Antibody Fv designs against a Streptomyces HEAT repeat domain-containing protein

The target was a HEAT repeat domain-containing protein from Streptomyces: MSRMPVSASLILEFVRNIAASDPRVRELAADQVTDLASSYSLTDGRVLTGVLATAALCEEDPAALEAQLNAIIQLGPLAEPDMVAILQALDVDELPGELGDYVRDILEG

The starting Fv, with its heavy chain (HC) and light chain (LC) each numbered sequentially: VH: QVQLQESGPGLVKPSQTLSLTCSFSGFSSTSTLYSIGWIRQPSGKGLEWLAHILSDGFPFYNPSLKSRLTISKDTSKNQVSLKITSVTAADTAVYFCARAEYGENGLDSWGQGTLVTVSS VL: DIQMTQSTSSLSASVGDRVTITCRASQSVGSALNWYQQKPGKAVKLLIYWADELESGVPSRFSGSGSGTDYTLTISSLQQEDFATYFCQQFRLSSWTFGQGTKLEIK

Modelled complex:
């Protein structure tokens, strides 16, 4: 199937936009990571997972947070336990809707 | 200053492959990435996105048409090509190429379009 | 798969009128939405990006607003040159989709 790697330039744009000041840009960036979930190398998947998990820890916009957690879920095996461990700092009972369940699934899985 | 121009065959017979070329120039971008996309418009109808390709060569395809589409970039010629296989009358349209900076995602420069008619 | 609906296919207005054109997405697009103007014989022109950002060179009488699923393009005082068809487009997904278009006719 696809052996086309996501370019370093695109990975860096994802990283930049996951950390953007505008929550709409952060939300979109997380969804764009999700769109390409089957196309990452192990190394790029680890980088994106760490960046997403760090962003989620600091995220105040619920839509951006949901997109970031979903992106980690969709990265699947690339979202290795050491890269998501920082999410243990989130108070899952304070998260809106089903987002606490997302975090529990990520940490247990 | 940014210029895009489509080139196509005008007339294609059913079941053949339609090949289109977008030639572009004048890109003064502050971003390392931009997209060149293909959009078509059948007579009297709306716009339909077909594919786009990032400046580094990474492609995206309309999922409903993906099996028939191939987009590619020729860096040496500032050209992007689109191929559509197994054409039918439903592929008759004006075909546009357009450019967006990655991140802003507005198609801020469009070609004038090229008409392609699929007829026996 | 996000469908964009412009429920009004055609509308008429006079020079000087305030005109609004609406666009509804089948699911939230998080302001990842653009507006375009198409005139016969002319290149398609970007008016608004990110729902409310005015493209350079576009007259200030054009503005965009909305969030979630509902978006609006407004022309505050219609001019003769604004006779055109207007399309919304979402870029929330890499599979971009356009509304069907709204043709603005000047009386």

All structures and binding effects here came from computation, and none from measurement.

Design 1, with alanine in place of HC Ser35 and histidine in place of HC Asp108, ranked level with the start. Neither position held a steady target contact before or after. Elsewhere, LC Arg92 gained a salt bridge to target Asp35, while HC Leu33 and Leu54 lost packing along the target helix bearing Leu10. Such shifts may have cancelled out, and neither edit was kept.

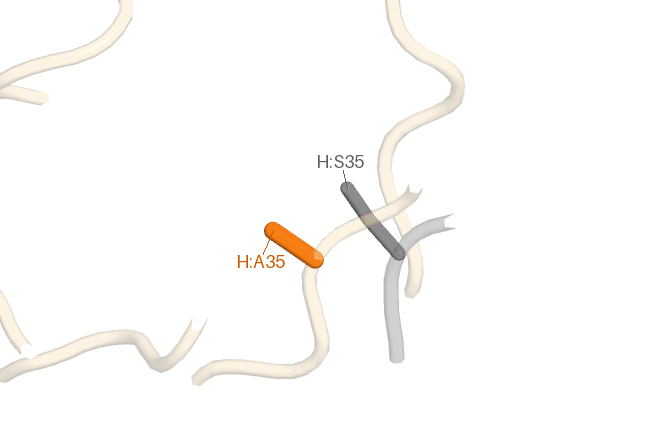
Alanine in place of HC Ser35, with the old side chain gray and the new one orange; target residues, blue in the close-ups, were too distant to draw here. Only one of the repeated predictions is pictured each time, with dashes for its possible hydrogen bonds; the text counts only contacts that most of the models share.

Design 2 put tyrosine in place of HC Phe60, in CDR-H2, and was predicted to be harmless, with no gain. Phenylalanine had rested against target Leu36, whereas tyrosine only grazed it and found no target partner for its hydroxyl. Phenylalanine stayed.

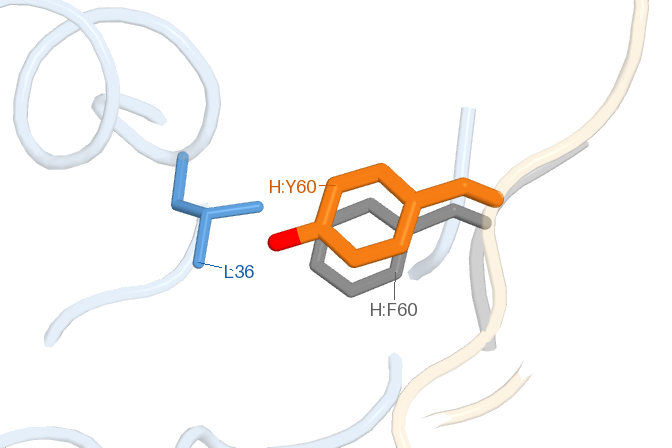
Tyrosine in place of HC Phe60, with target Leu36.

Design 3 tried threonine in place of HC Phe60, and predicted affinity was about unchanged. The short side chain lost the contact with target Leu36 altogether, which suggested that the ring's packing there contributed little. The start remained the best design so far.

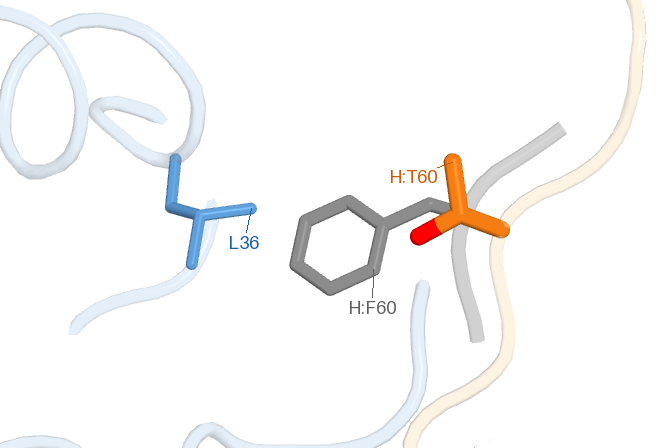
Threonine in place of HC Phe60, with target Leu36.

Design 4, glycine in place of HC Asn105 in CDR-H3, was computed to be neutral. Asparagine had only brushed target Leu28, and glycine made no steady contact, so there was apparently little to lose. The edit was set aside.

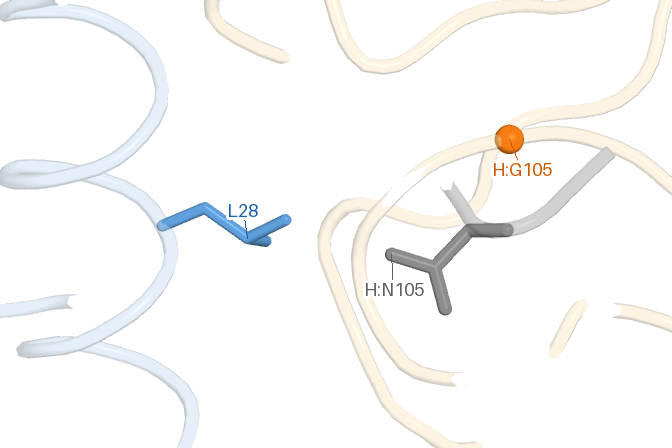
Glycine in place of HC Asn105, with target Leu28.

Design 5 combined tyrosine in place of HC Phe58 with glycine in place of HC Ala100, and came out ahead in the prediction. In CDR-H2, phenylalanine had lain against target Met4, Val6 and Leu36. Tyrosine lay along target Met4, Pro5 and Val6, a nonpolar stretch of loop suited to an aromatic ring. HC position 100 had no steady target contact in either form, though glycine might have altered the flexibility of CDR-H3. Neither edit could be credited alone, and both were carried forward.

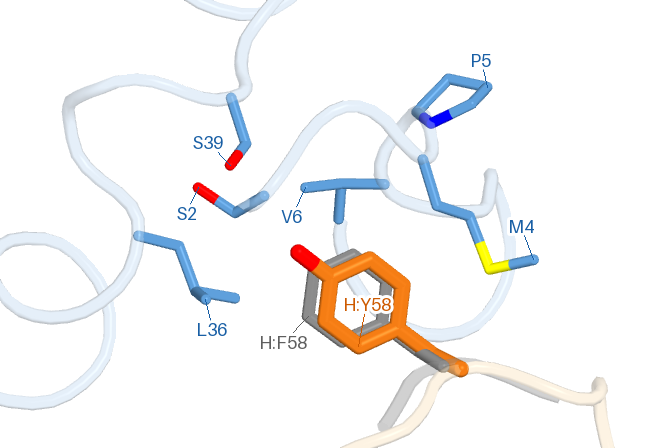
Tyrosine in place of HC Phe58, with target Met4, Pro5, Val6, Leu36 and Ser39.

In design 6, leucine in place of HC Tyr102 increased predicted affinity. This CDR-H3 tyrosine had leaned on target Leu10 and Glu13 and hydrogen-bonded to target Gln32. Leucine fitted against target Glu13 and Gln32 and bonded to the latter through its backbone, so the smaller side chain may have let the loop settle better. HC Tyr58 also gained a hydrogen bond to target Ser39, while LC Arg92 lost its salt bridge to target Glu27. This became the best design so far.

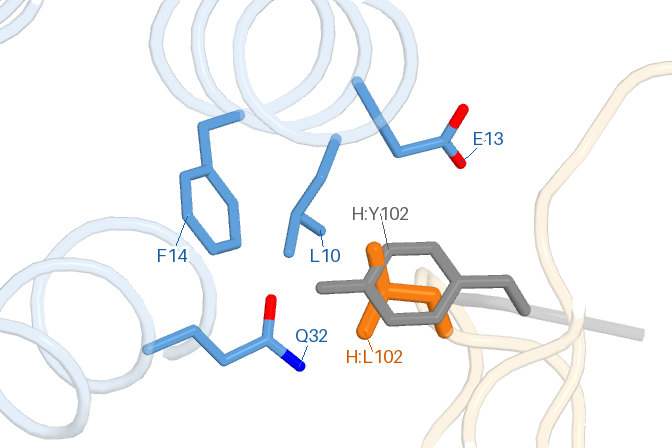
Leucine in place of HC Tyr102, with target Leu10, Glu13, Phe14 and Gln32.

Design 7 had aspartate in place of HC Ser35, tyrosine in place of HC Leu102 and phenylalanine in place of HC Asp108, and it ranked worse. Tyrosine resumed its earlier contacts, giving up the backbone bond to target Gln32, and HC Tyr58 lost its bond to target Ser39. The other two positions made no steady target contact. Undoing design 6 was a plausible cause, though indirect effects of the other edits remained possible. All three were dropped.

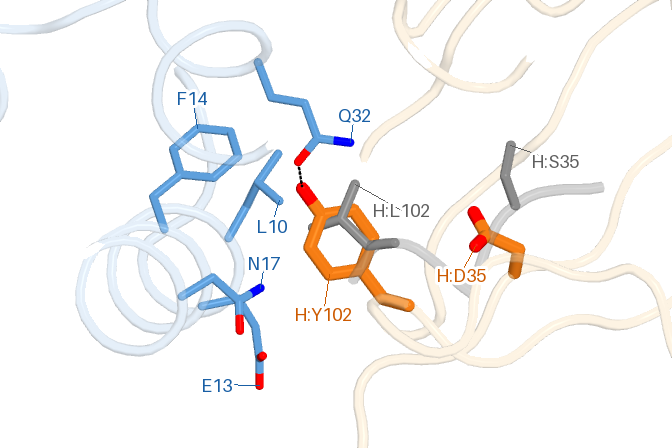
Tyrosine in place of HC Leu102 and aspartate in place of HC Ser35, with target Leu10, Glu13, Phe14, Asn17 and Gln32.

Design 8, alanine in place of LC Leu93 in CDR-L3, ranked about the same as design 6. Leucine had nestled against target Phe14, Gln32 and Asp35, with a backbone hydrogen bond to that aspartate, which alanine scarcely reached. Contacts elsewhere were both gained and lost, and did not clearly explain why the loss was tolerated. Leucine was retained.

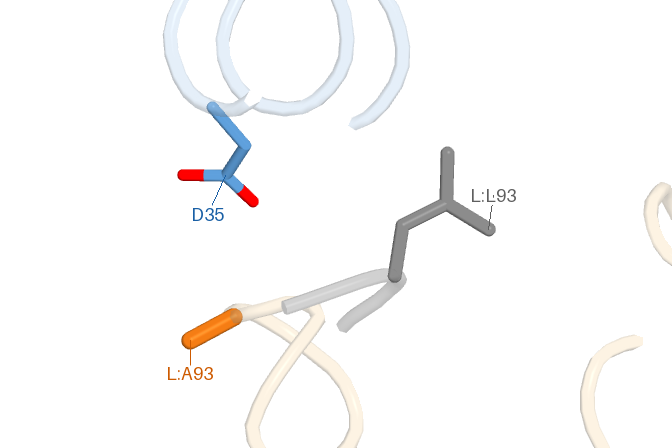
Alanine in place of LC Leu93, with target Asp35 and the old binder laid onto the new pose.

Design 9 put tyrosine in place of LC Trp50, in CDR-L2, with little change in predicted affinity. The smaller ring still covered target Arg24 and Val25 but no longer Leu28, and LC Ser31 gained a hydrogen bond to target Glu27. Either aromatic residue seemed adequate for this patch, and tryptophan stayed.

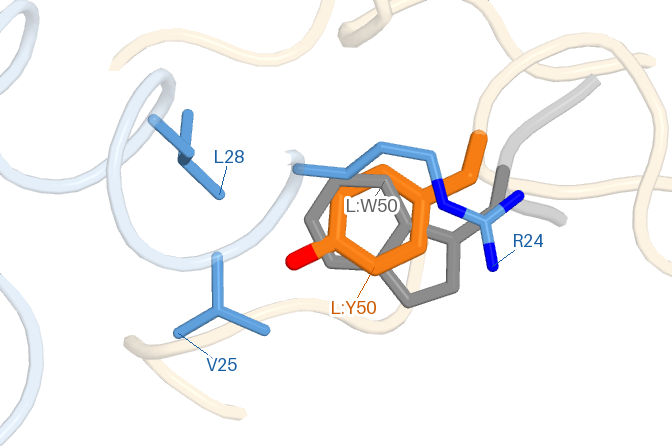
Tyrosine in place of LC Trp50, with target Arg24, Val25 and Leu28.

Design 10, lysine in place of LC Gly30 in CDR-L1, was computed to be unfavorable. Glycine had hardly touched target Glu27, while lysine lay against it and formed a salt bridge with target Asp31. However, LC Arg92 lost its packing against that same aspartate, and LC Ser31 came away from target Arg24. The lysine suited the local charge but may have displaced more useful contacts, and it was not kept.

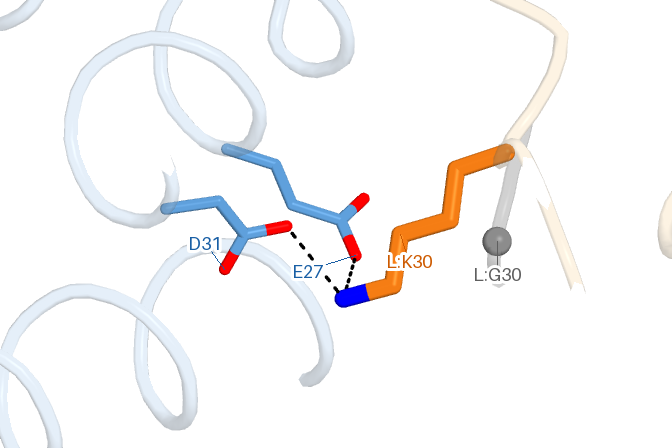
Lysine in place of LC Gly30, with target Glu27 and Asp31.

In design 11, asparagine in place of LC Ser94 decreased predicted affinity. It preserved the backbone and side-chain hydrogen bonds to target Asp35 but not serine's close packing there. HC Tyr58 also lost its hold on target Leu36 and Ser39. The larger side chain in CDR-L3 may have disturbed the neighboring fit, and serine was retained.

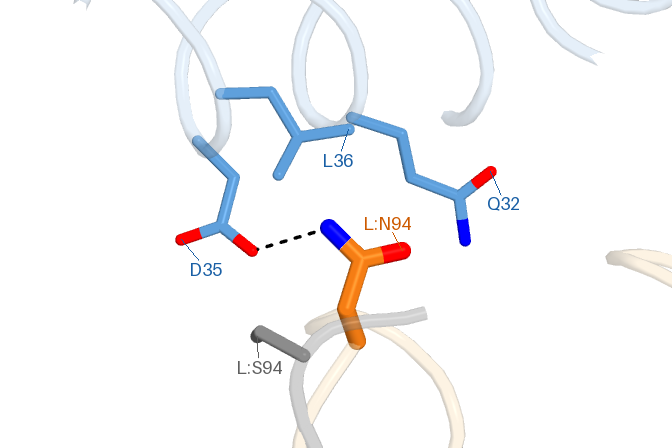
Asparagine in place of LC Ser94, with target Gln32, Asp35 and Leu36 and the old binder laid onto the new pose.

Design 12 paired asparagine in place of HC Asp56 with tyrosine in place of LC Glu53, and came out far behind in the prediction. In CDR-H2, asparagine kept the hydrogen bond to target Ser7 and added one to target Ser9, but lost the packing against Ser7. In CDR-L2, tyrosine still lay against target Arg24 but could not replace glutamate's salt bridge. Each edit removed a negative charge, and either or both could have been responsible. Neither was kept.

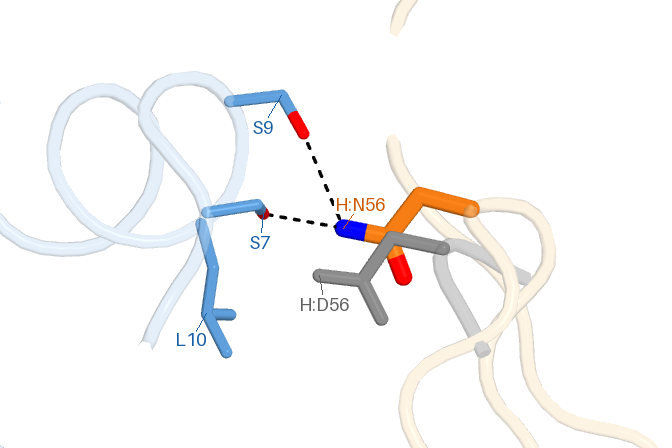
Asparagine in place of HC Asp56, with target Ser7, Ser9 and Leu10.

Design 13, glutamine in place of LC Phe91 in CDR-L3, was predicted to be helpful. Phenylalanine had made only glancing contact with target Leu28 and Gln32, and glutamine merely skimmed Leu28. Elsewhere, LC Glu53 lost its packing against target Arg24. The contacts did not explain the gain, but this became the best design so far.

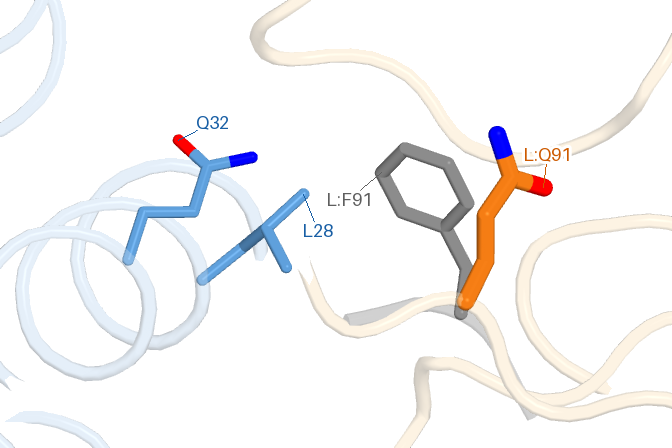
Glutamine in place of LC Phe91, with target Leu28 and Gln32.

Design 14 carried methionine in place of HC Phe60, serine in place of LC Arg92 and isoleucine in place of LC Ser94, and ranked worse. Methionine maintained the contact with target Leu36. Arginine had lain across target Asp31 and Asp35, hydrogen-bonding to the backbone of the first and forming a salt bridge with the second, whereas serine only just reached Asp35. Isoleucine still touched target Asp35 but lost the backbone hydrogen bond. Lost polar contacts at this acidic patch seemed the likeliest cause, although no edit was isolated. All were discarded.

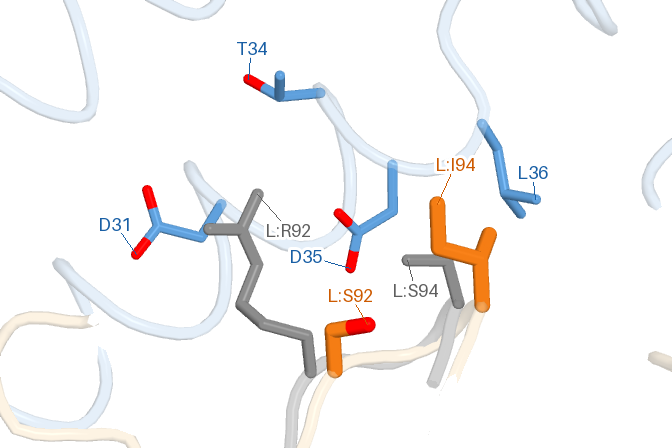
Serine in place of LC Arg92 and isoleucine in place of LC Ser94, with target Asp31, Thr34, Asp35 and Leu36.

Design 15, with asparagine in place of HC Leu33 and arginine in place of HC Leu102, was predicted to be very harmful. The CDR-H1 leucine had sat against target Leu10 and Glu13, and asparagine held no steady contact. Arginine formed a salt bridge with target Glu13 but gave up the packing against target Glu13, Phe14 and Gln32. HC Tyr58 also let go of target Leu36 and Ser39. The new charge pair apparently could not repay the lost packing, and both leucines stayed.

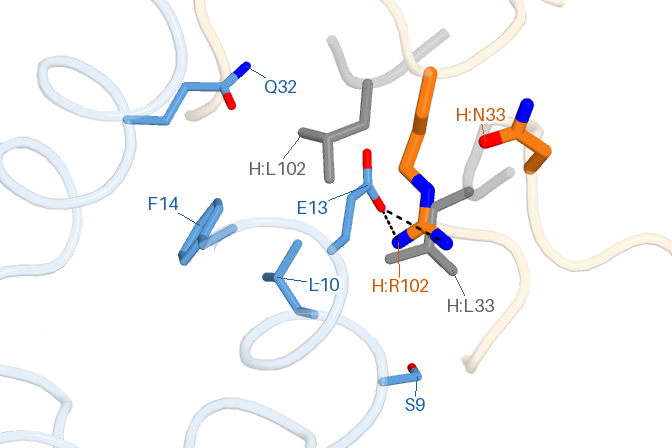
Arginine in place of HC Leu102 and asparagine in place of HC Leu33, with target Ser9, Leu10, Glu13, Phe14 and Gln32.

Design 16 put leucine in place of HC Asp56 and glutamine in place of LC Leu93, and predicted affinity decreased sharply. The new leucine traded the hydrogen bond to target Ser7 for packing against target Ser9 and Leu10. Glutamine lost the contacts with target Phe14, Gln32 and Leu36 and the backbone bond to target Asp35, which it now only grazed. The earlier tolerance of alanine at LC position 93 cast suspicion on the loss of HC Asp56, but glutamine could have carried its own cost. Neither edit was adopted.

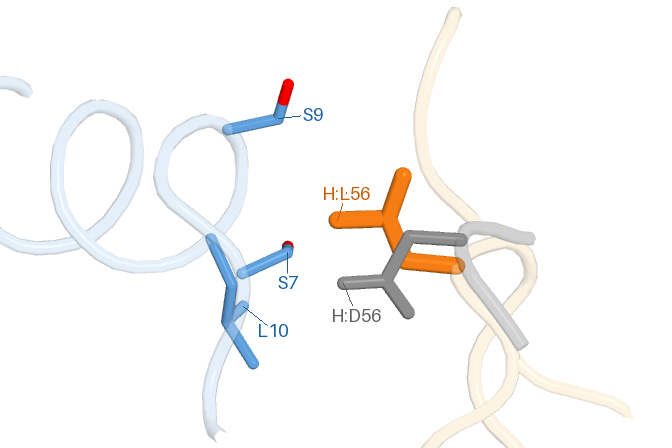
Leucine in place of HC Asp56, with target Ser7, Ser9 and Leu10.

Design 17, tyrosine in place of HC Pro59 in CDR-H2, came out even in the prediction. Proline had lightly touched target Met4, whereas tyrosine lay against target Met1 and Ser2 and made backbone hydrogen bonds to the latter. Chain ends are often mobile, which may be why the added contacts brought no benefit. Proline was retained.

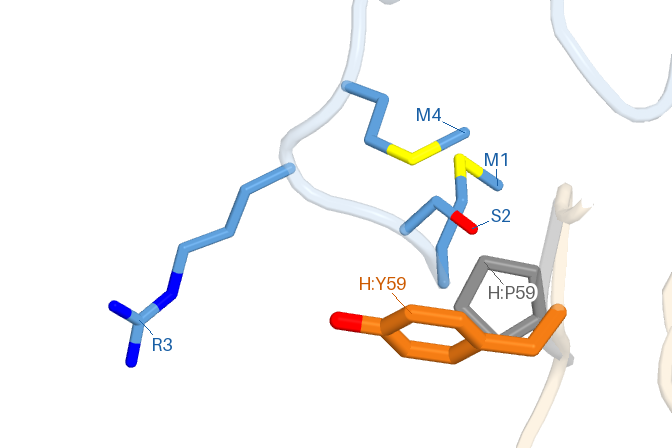
Tyrosine in place of HC Pro59, with target Met1, Ser2, Arg3 and Met4.

Design 18 combined isoleucine in place of HC Leu33, aspartate in place of HC Gly103 and serine in place of HC Asn105, and was computed to be favorable. Isoleucine kept the contact with target Glu13 but not Leu10, and serine lost a faint contact with target Leu28. Glycine had skimmed target Asn17, Val25, Leu28 and Gln32, while aspartate sat near target Glu13, a normally repulsive pairing. These local changes did not explain the gain. It may have arisen elsewhere, as the HC Leu102 backbone bonded to target Gln32, LC Ser31 bonded to target Glu27 and LC Glu53 settled against target Arg24. All three edits were kept, with no separate credit.

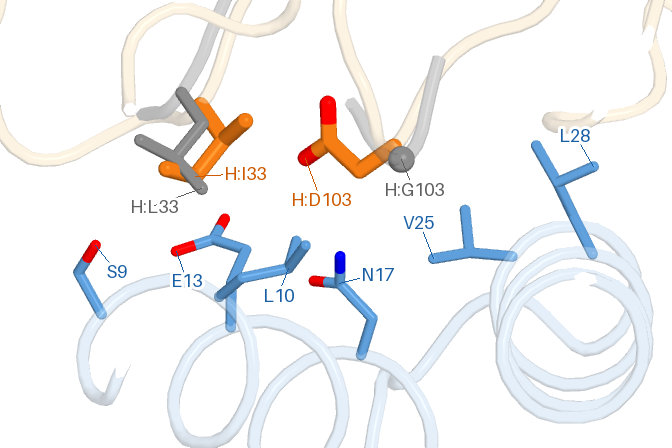
Isoleucine in place of HC Leu33 and aspartate in place of HC Gly103, with target Ser9, Leu10, Glu13, Asn17, Val25 and Leu28.

Design 18 was the best overall, ranking far better than the start, with a confidently predicted interface. It differed from the start by HC Ile33, Tyr58, Gly100, Leu102, Asp103 and Ser105, and LC Gln91: VH: QVQLQESGPGLVKPSQTLSLTCSFSGFSSTSTIYSIGWIRQPSGKGLEWLAHILSDGYPFYNPSLKSRLTISKDTSKNQVSLKITSVTAADTAVYFCARGELDESGLDSWGQGTLVTVSS VL: DIQMTQSTSSLSASVGDRVTITCRASQSVGSALNWYQQKPGKAVKLLIYWADELESGVPSRFSGSGSGTDYTLTISSLQQEDFATYFCQQQRLSSWTFGQGTKLEIK

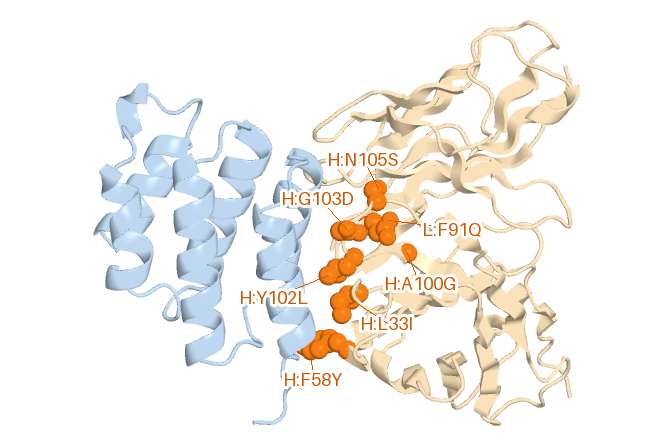
The whole final complex, with the target pale blue, the binder pale orange and the side chains that differ from the start as orange spheres.

On the HC, the predictions favored nonpolar packing supported by hydrogen bonds. That meant leucine at 102 against target Glu13, Phe14 and Gln32, an aliphatic residue at 33 beside target Glu13, and an aromatic ring at 58 against target Met4, Val6 and Leu36, where tyrosine could also bond to Ser39. HC Leu54, never varied, covered target Leu10, and aspartate appeared preferable at HC 56, beside target Ser7.

On the LC, they favored complementary charges, with glutamate at 53 for target Arg24 and arginine at 92 for target Asp31 and Asp35. They also favored a small serine at LC 94 beside target Asp35, and glutamine over phenylalanine at LC 91. Tryptophan or tyrosine served at LC 50 over target Arg24 and Val25, while HC 60 and LC 93 tolerated smaller residues. The preferences at HC 33, 56 and 58 and LC 53 and 92 rested on combined edits and were less certain.

The predictions argued against lysine at LC 30, larger residues at LC 94, and combinations that removed those charged side chains or made HC 33 and 102 polar. An added salt bridge or extra contact with the target's N terminus was not enough by itself to increase predicted affinity.